Engineer: The target is an arginase from Actinomycetes, possibly just one domain of it, and the binder is a nanobody.
Target sequence: MLINAVPQFQGALTERAPELPEGCVALAELAGHVLGVPVHHIRQTRETSPAVDGIANRAVLTGANRAAQLAALEAPGGPVLTIGGDCGVELIPIGVARYRFGPGLGVAWFDAHSDLNTAETSPSGAFHGMVLRSLLGEGDPEFAANPPVEPGRVVLAGTRAFDDAERAVVERGLVVETADVAAGLADADKVYVHLDLDVLDPAEFDGLNYPEPGGLTIERLVTMLRGLSDFEVVGAGITECVGTEVRVLAPVLEVLGELLTGKQ
Starting nanobody: QVQLVESGGGLVQAEGSLRLSCLVSGDISGYRGMGWYRQAPGKQREFVARIFRSGTIYYADSVRGRFTISKDNSKKTLYLQMGSLQPEDTAVYYCRLYSTDVYWGQGTQVTVSS

A model of the two together, with the target as the first chain:
């Protein structure tokens, strides 16, 4: 396995979004140390661009940032842990996994937010709130995945903040809301694990870009992740870190490493 | 090469029982588990049951409580014990092996008459 550090911030419009590149580097350094594997720093621009068609920083997000991630994933030689940055970075590694592994790919979506908005339904225009909707093949055509992750292949884990438009997507059956993530994925051929750190309670980790009260403890998150050990985990992402004091996350990184290497 | 051969299908009356078997041969390096799927005429193939290498088991809601998946590692055989069969259970049943690659059997017909 290897680590791709992707210090994108342009998918977020939060007050702390400019801290995402530093959080990414700090978390990637810890992950490289804890897992004993190389860290590849993927070049991302520091510039912003105008909102176009309701998406902030559109040209940056569709241009050089995307091209750099795609190039890094051409021949990785093994499972990749992607470290963001904003969770909009997940569009590329999950899209590549879907293409490589076929329609049987399942996704565990550990996130306080469902990220199921479009440019039309988003309250902010921030792409990190649209990334899962795009992976399902809906929304803006420059972001909509082709092939999409199949309906019913995404299982939401720890999600607790929904807009009305996002709730409507869940009611259509495009994603699965269940207390048992592994049961929701039982039909999956292979699994990708997405982790937005805002799934954690702010009392557990304070380096959160979009904190939501009532989140998971680190111990509970590790237990839920370990519940996926029976699956073949082909990739993972960990995103939305704005803190540089990241040592408390070492147990989370350890279990992600265990999943990606197929430890027995 | 890995081969999966299903057997035990046939015609049975409603409320009856059948036991399906799937014999595995070949090199199963990277084994992660096995499962059963079924496909009724004009429908998509659907999940029935899965048993992981760990022994953890999941069932589709439509069969929970009526079907039992099991394995015999010494015989390299996967089983599906089907009870309380209904006409809606009529399908071709496929064995699946999960490993580095994914393998399918050729299927066995189960027909449940009313």
What is the site like?

Analyst: It comprises two stretches of the target, mostly loop with some helix. One runs from Ala182 to Lys190, offering alanines and the acidic Asp187 and Asp189. The other runs from Ser229 to Glu232 and includes Asp230 and Phe231. Numbering is sequential along each chain, with no antibody scheme. Every structure and binding effect here is computed, not measured.

Engineer: What does Arg32Phe+Tyr58Arg do to the starting nanobody?

Analyst: The modelled interaction gets much weaker, and no reliable pose emerges. In the parent, the best design so far, CDR1's Arg32 hydrogen-bonds to the backbone of target Phe231 and rests against Glu232, while CDR2's Tyr58 covers target Ala182, Ala183 and Ala186. Phenylalanine cannot donate that bond, and arginine brings charge to a nonpolar patch. Either could be responsible.

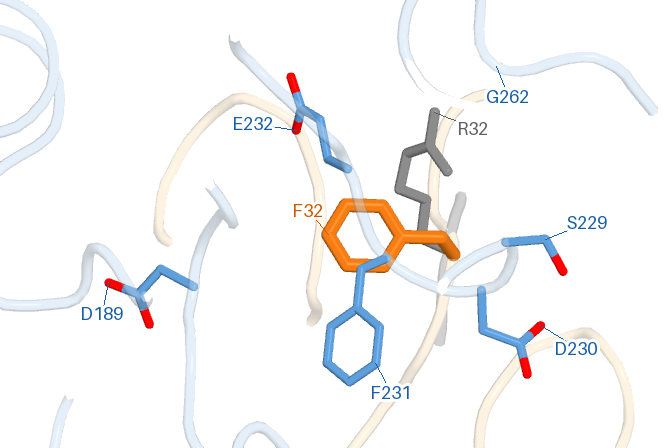
Arg32Phe is laid onto the parent's pose near target Phe231 and Glu232, with the old side chain gray, the new one orange and target residues blue. These views use one predicted model apiece and draw its polar contacts as dashes; only those that persist from model to model count as bonds in the text.

Engineer: How does Tyr58Ile fare?

Analyst: It is inferior by the score. Isoleucine still meets target Ala183 and Ala186 but loses Ala182. It is suitably hydrophobic, but its short, branched shape probably covers the patch less well than a flat ring.

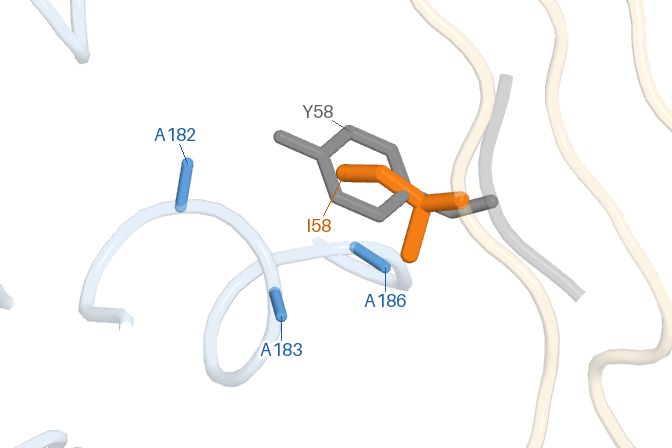
Tyr58Ile is shown with target Ala182, Ala183 and Ala186.

Engineer: What about Tyr98Phe, in CDR3?

Analyst: The modelled interaction gets stronger, and this candidate becomes the parent. Both rings only graze target Ala188 and Asp189, so the contacts don't explain the gain. The chemical difference is just the removal of a hydroxyl.

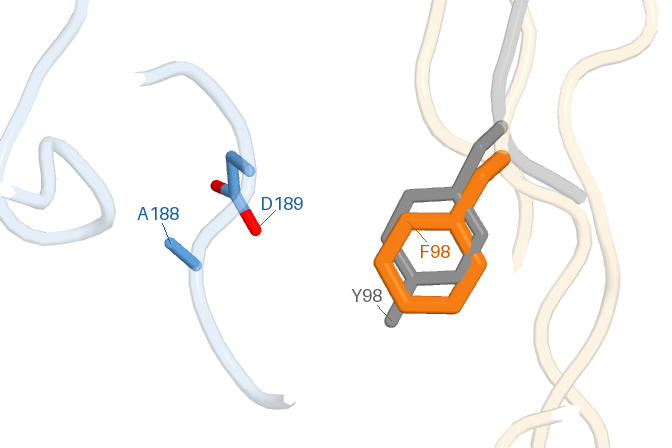
Tyr98Phe is shown beside target Ala188 and Asp189.

Engineer: And Thr56Arg, in CDR2?

Analyst: The score is essentially unchanged, so Thr56 stays. Threonine hydrogen-bonds to target Asp230, whereas arginine forms a salt bridge with it and a hydrogen bond to the backbone of Gly227. The cost of ordering and desolvating a long, charged side chain may cancel what those contacts offer.

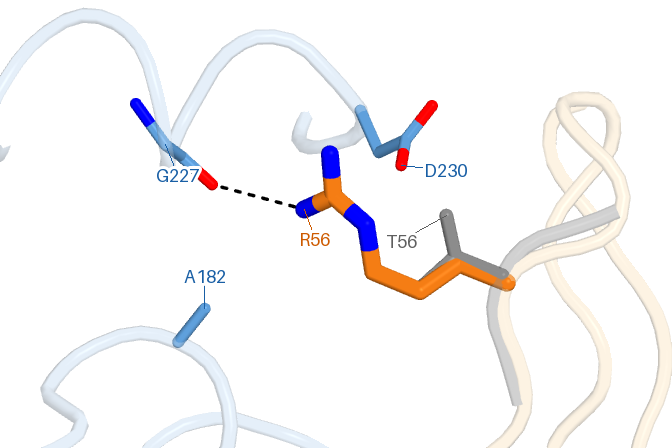
Thr56Arg is shown with target Ala182, Gly227 and Asp230.

Engineer: What happens with Phe52Tyr+Tyr58Met?

Analyst: That candidate is far inferior by the score, and its placement is uncertain. The parent's Phe52, in CDR2, lies against target Asp230 and Phe231, where an added hydroxyl may not fit. Methionine also replaces the ring over the alanine patch with a flexible chain. The two effects can't be separated.

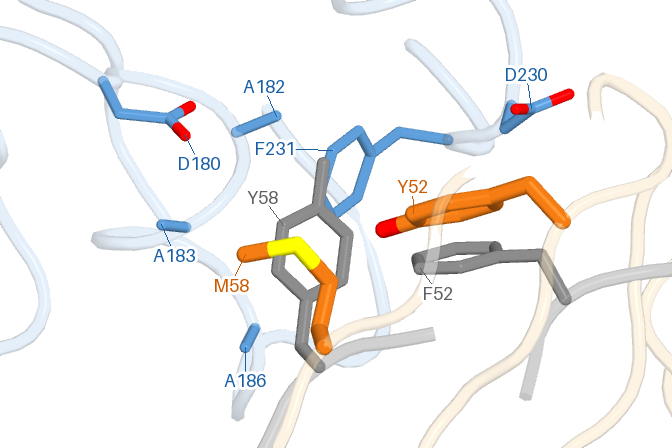
Phe52Tyr+Tyr58Met is shown with target Ala182, Ala183, Ala186, Asp230 and Phe231.

Engineer: Suppose CDR3 takes Arg96Tyr+Phe98Ala?

Analyst: The modelled interaction weakens sharply, leaving no dependable pose. Binder Arg96 makes a salt bridge with target Asp189, which neutral tyrosine cannot reproduce. Alanine also removes the neighbouring ring at 98, so the lost charge is a plausible cause but not an isolated one.

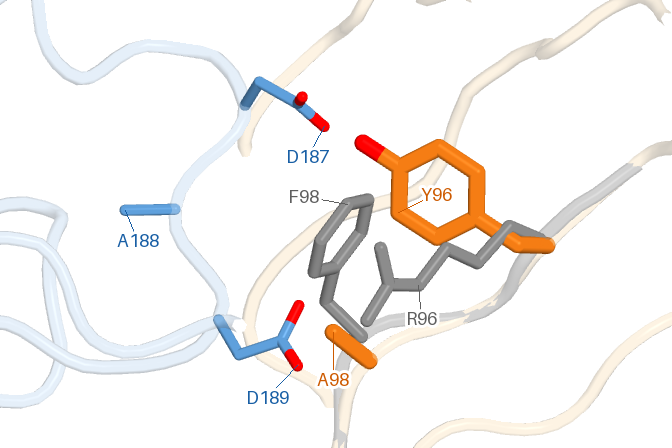
Arg96Tyr+Phe98Ala is overlaid on the parent's pose by target Asp187, Ala188 and Asp189.

Engineer: How about Arg50Phe+Phe52Trp, both in CDR2?

Analyst: By the score it is much inferior, and the nanobody finds no clear position. Its Arg50 normally donates hydrogen bonds to the backbone of target Ala186 and Ala188, which a phenyl ring cannot do. Tryptophan may also crowd target Asp230 and Phe231, though neither mutation can be blamed alone.

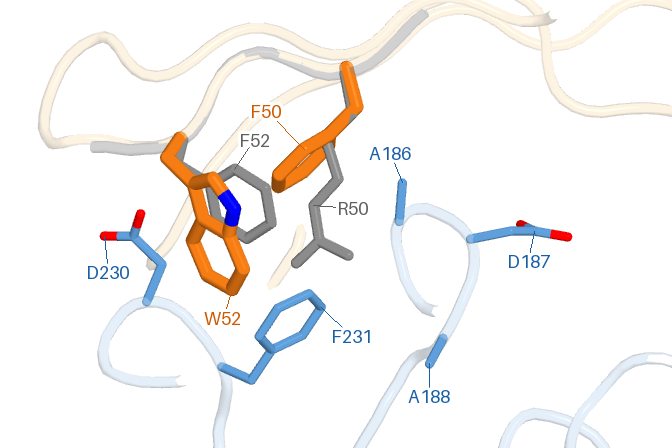
Arg50Phe+Phe52Trp is placed on the parent's pose near target Ala186, Ala188, Asp230 and Phe231.

Engineer: What does Tyr58Trp give?

Analyst: A much weaker modelled interaction, without a trustworthy pose. Tyrosine fits across target Ala182, Ala183 and Ala186, and the wider indole may be too bulky there. Being aromatic is apparently not enough.

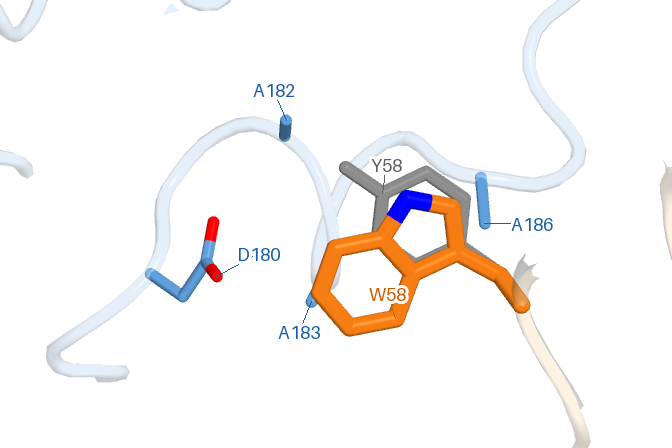
Tyr58Trp is shown with target Asp180, Ala182, Ala183 and Ala186.

Engineer: And Tyr58Phe?

Analyst: It comes out about level by the score, and the parent stands. Phenylalanine covers the same target alanines as tyrosine, which suggests that the six-membered ring does the work and the hydroxyl adds little.

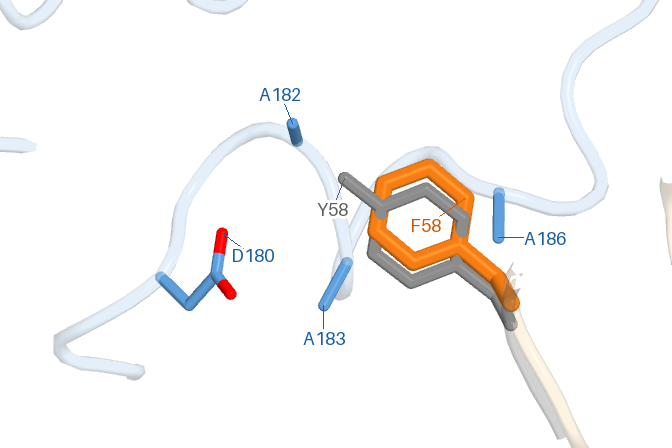
Tyr58Phe is shown with target Asp180, Ala182, Ala183 and Ala186.

Engineer: Where does Arg50Val+Arg96Tyr land?

Analyst: It is far inferior by the score, with no convincing pose. Valine cannot supply Arg50's hydrogen bonds to the target backbone, and tyrosine cannot supply Arg96's salt bridge to target Asp189. Together they remove two positive charges facing an acidic loop, and their shares of the loss are unknown.

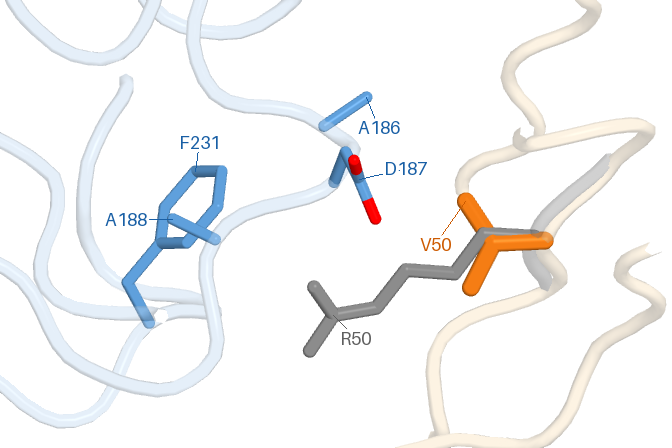
Arg50Val is superimposed on the parent's pose near target Ala186, Asp187 and Ala188.

Engineer: What is the result of Tyr58Ile+Phe98Leu?

Analyst: The modelled interaction gets much weaker. Ile58 reaches target Ala182, Ala183 and Ala186 this time, while Leu98 brushes Asp189 and no longer touches Ala188. Such small shifts hardly explain the drop. Tyr58Ile alone costs less on the earlier parent, so losing the ring at 98 may add to the damage.

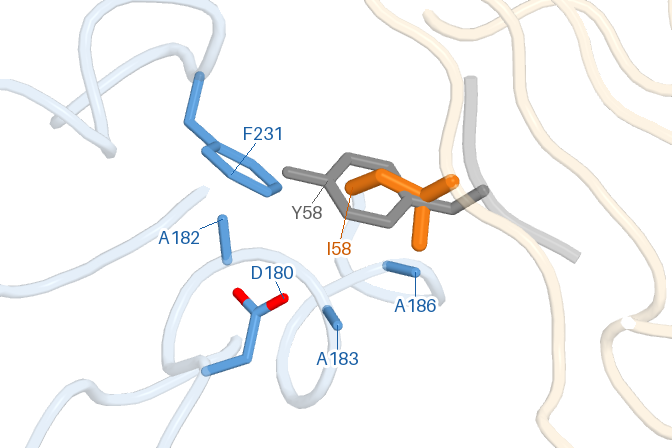
Tyr58Ile is shown among target Ala182, Ala183, Ala186 and Phe231.

Engineer: What does Arg50Tyr do alone?

Analyst: It leaves the candidate far inferior by the score, and the pose becomes unreliable. This isolates binder position 50. Tyrosine has a hydroxyl, but presumably cannot match the way arginine's charged, branched tip engages the backbone of target Ala186 and Ala188.

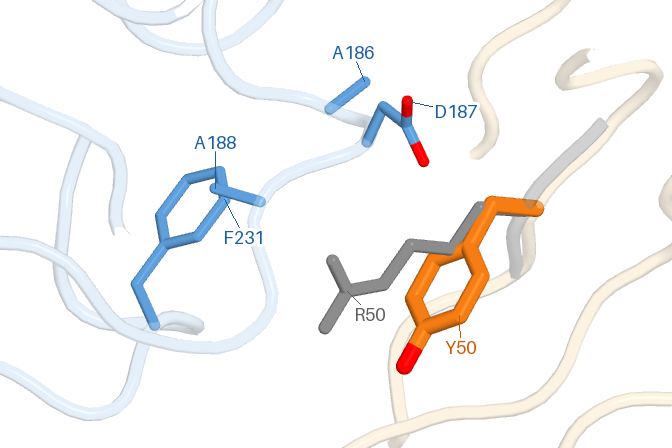
Arg50Tyr is laid onto the parent's pose beside target Ala186, Asp187 and Ala188.

Engineer: How does Gly33Ser+Tyr58Phe compare?

Analyst: It is superior by the score and becomes the parent. Position 33, in CDR1, has no stable target contact before or after, and Phe58 keeps the alanine patch. Elsewhere, binder Phe98 now settles against target Asp189. Since Tyr58Phe alone is neutral on the same parent, the gain seems to come from Ser33, alone or in combination. Serine may restrain a backbone that glycine leaves flexible.

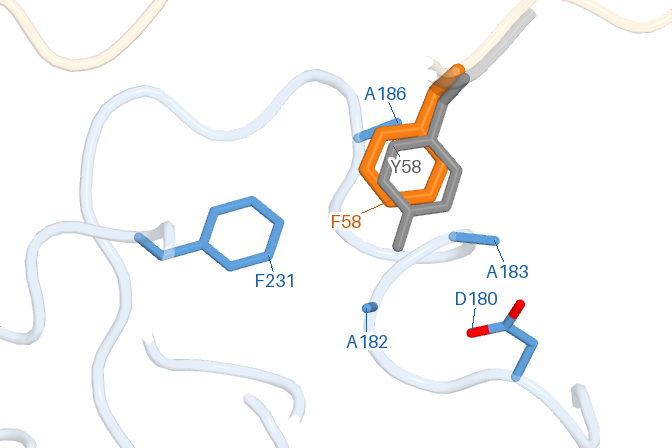
Tyr58Phe is shown among target Ala182, Ala183, Ala186 and Phe231.

Engineer: What about Arg96Asn?

Analyst: The modelled interaction becomes far weaker, and no credible pose remains. Asparagine is polar but short and neutral, so it cannot keep the salt bridge to target Asp189. As a lone mutation, it suggests that this position needs arginine's charge, its reach, or both.

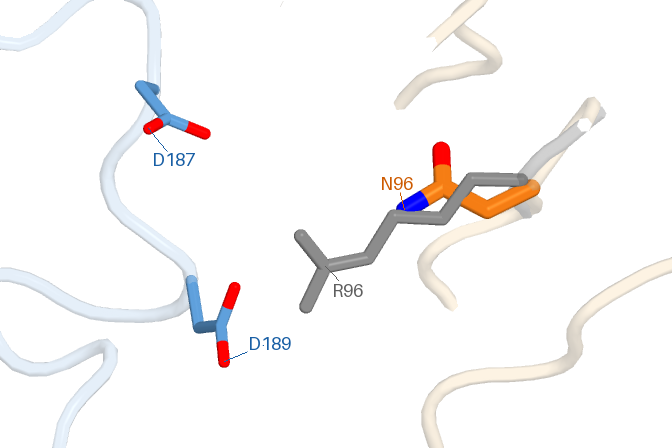
Arg96Asn is overlaid on the parent's pose near target Asp187 and Asp189.

Engineer: Which design is best overall?

Analyst: The one carrying Gly33Ser+Tyr58Phe+Tyr98Phe. It is far superior to the start by the score, and its interface is predicted with confidence.
Final nanobody: QVQLVESGGGLVQAEGSLRLSCLVSGDISGYRSMGWYRQAPGKQREFVARIFRSGTIFYADSVRGRFTISKDNSKKTLYLQMGSLQPEDTAVYYCRLFSTDVYWGQGTQVTVSS

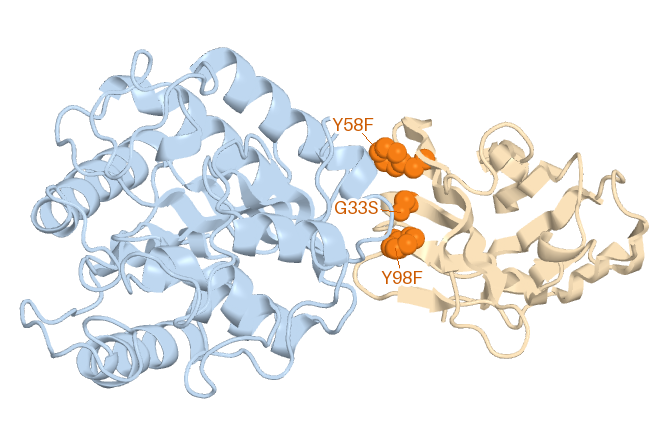
The final complex is shown with the target pale blue, the binder pale orange and the side chains that differ from the start as orange spheres.

Engineer: So what does this target want from a binder?

Analyst: The predictions favor two arginines facing its acidic loop: binder Arg50 for the backbone of target Ala186 and Ala188, and Arg96 for Asp189. Over the target's alanine patch they favor phenylalanine or tyrosine at binder position 58. They also prefer phenylalanine at 98 and, apparently indirectly, serine at 33.

Binder Ser54 and Thr56 hydrogen-bond to target Asp230, and arginine at 56 brings no predicted advantage. Binder Phe52 lies against Asp230 and Phe231, and Arg32 against Phe231 and Glu232. Both look worth keeping, though they are only changed in pairs. In the framework, Tyr37 hydrogen-bonds to target Asp187 and Phe47 rests on Ala186 and Asp187, but neither is varied.

The predictions argue against neutral replacements for Arg50 or Arg96, and against swapping the ring at 58 for bulky tryptophan or branched isoleucine.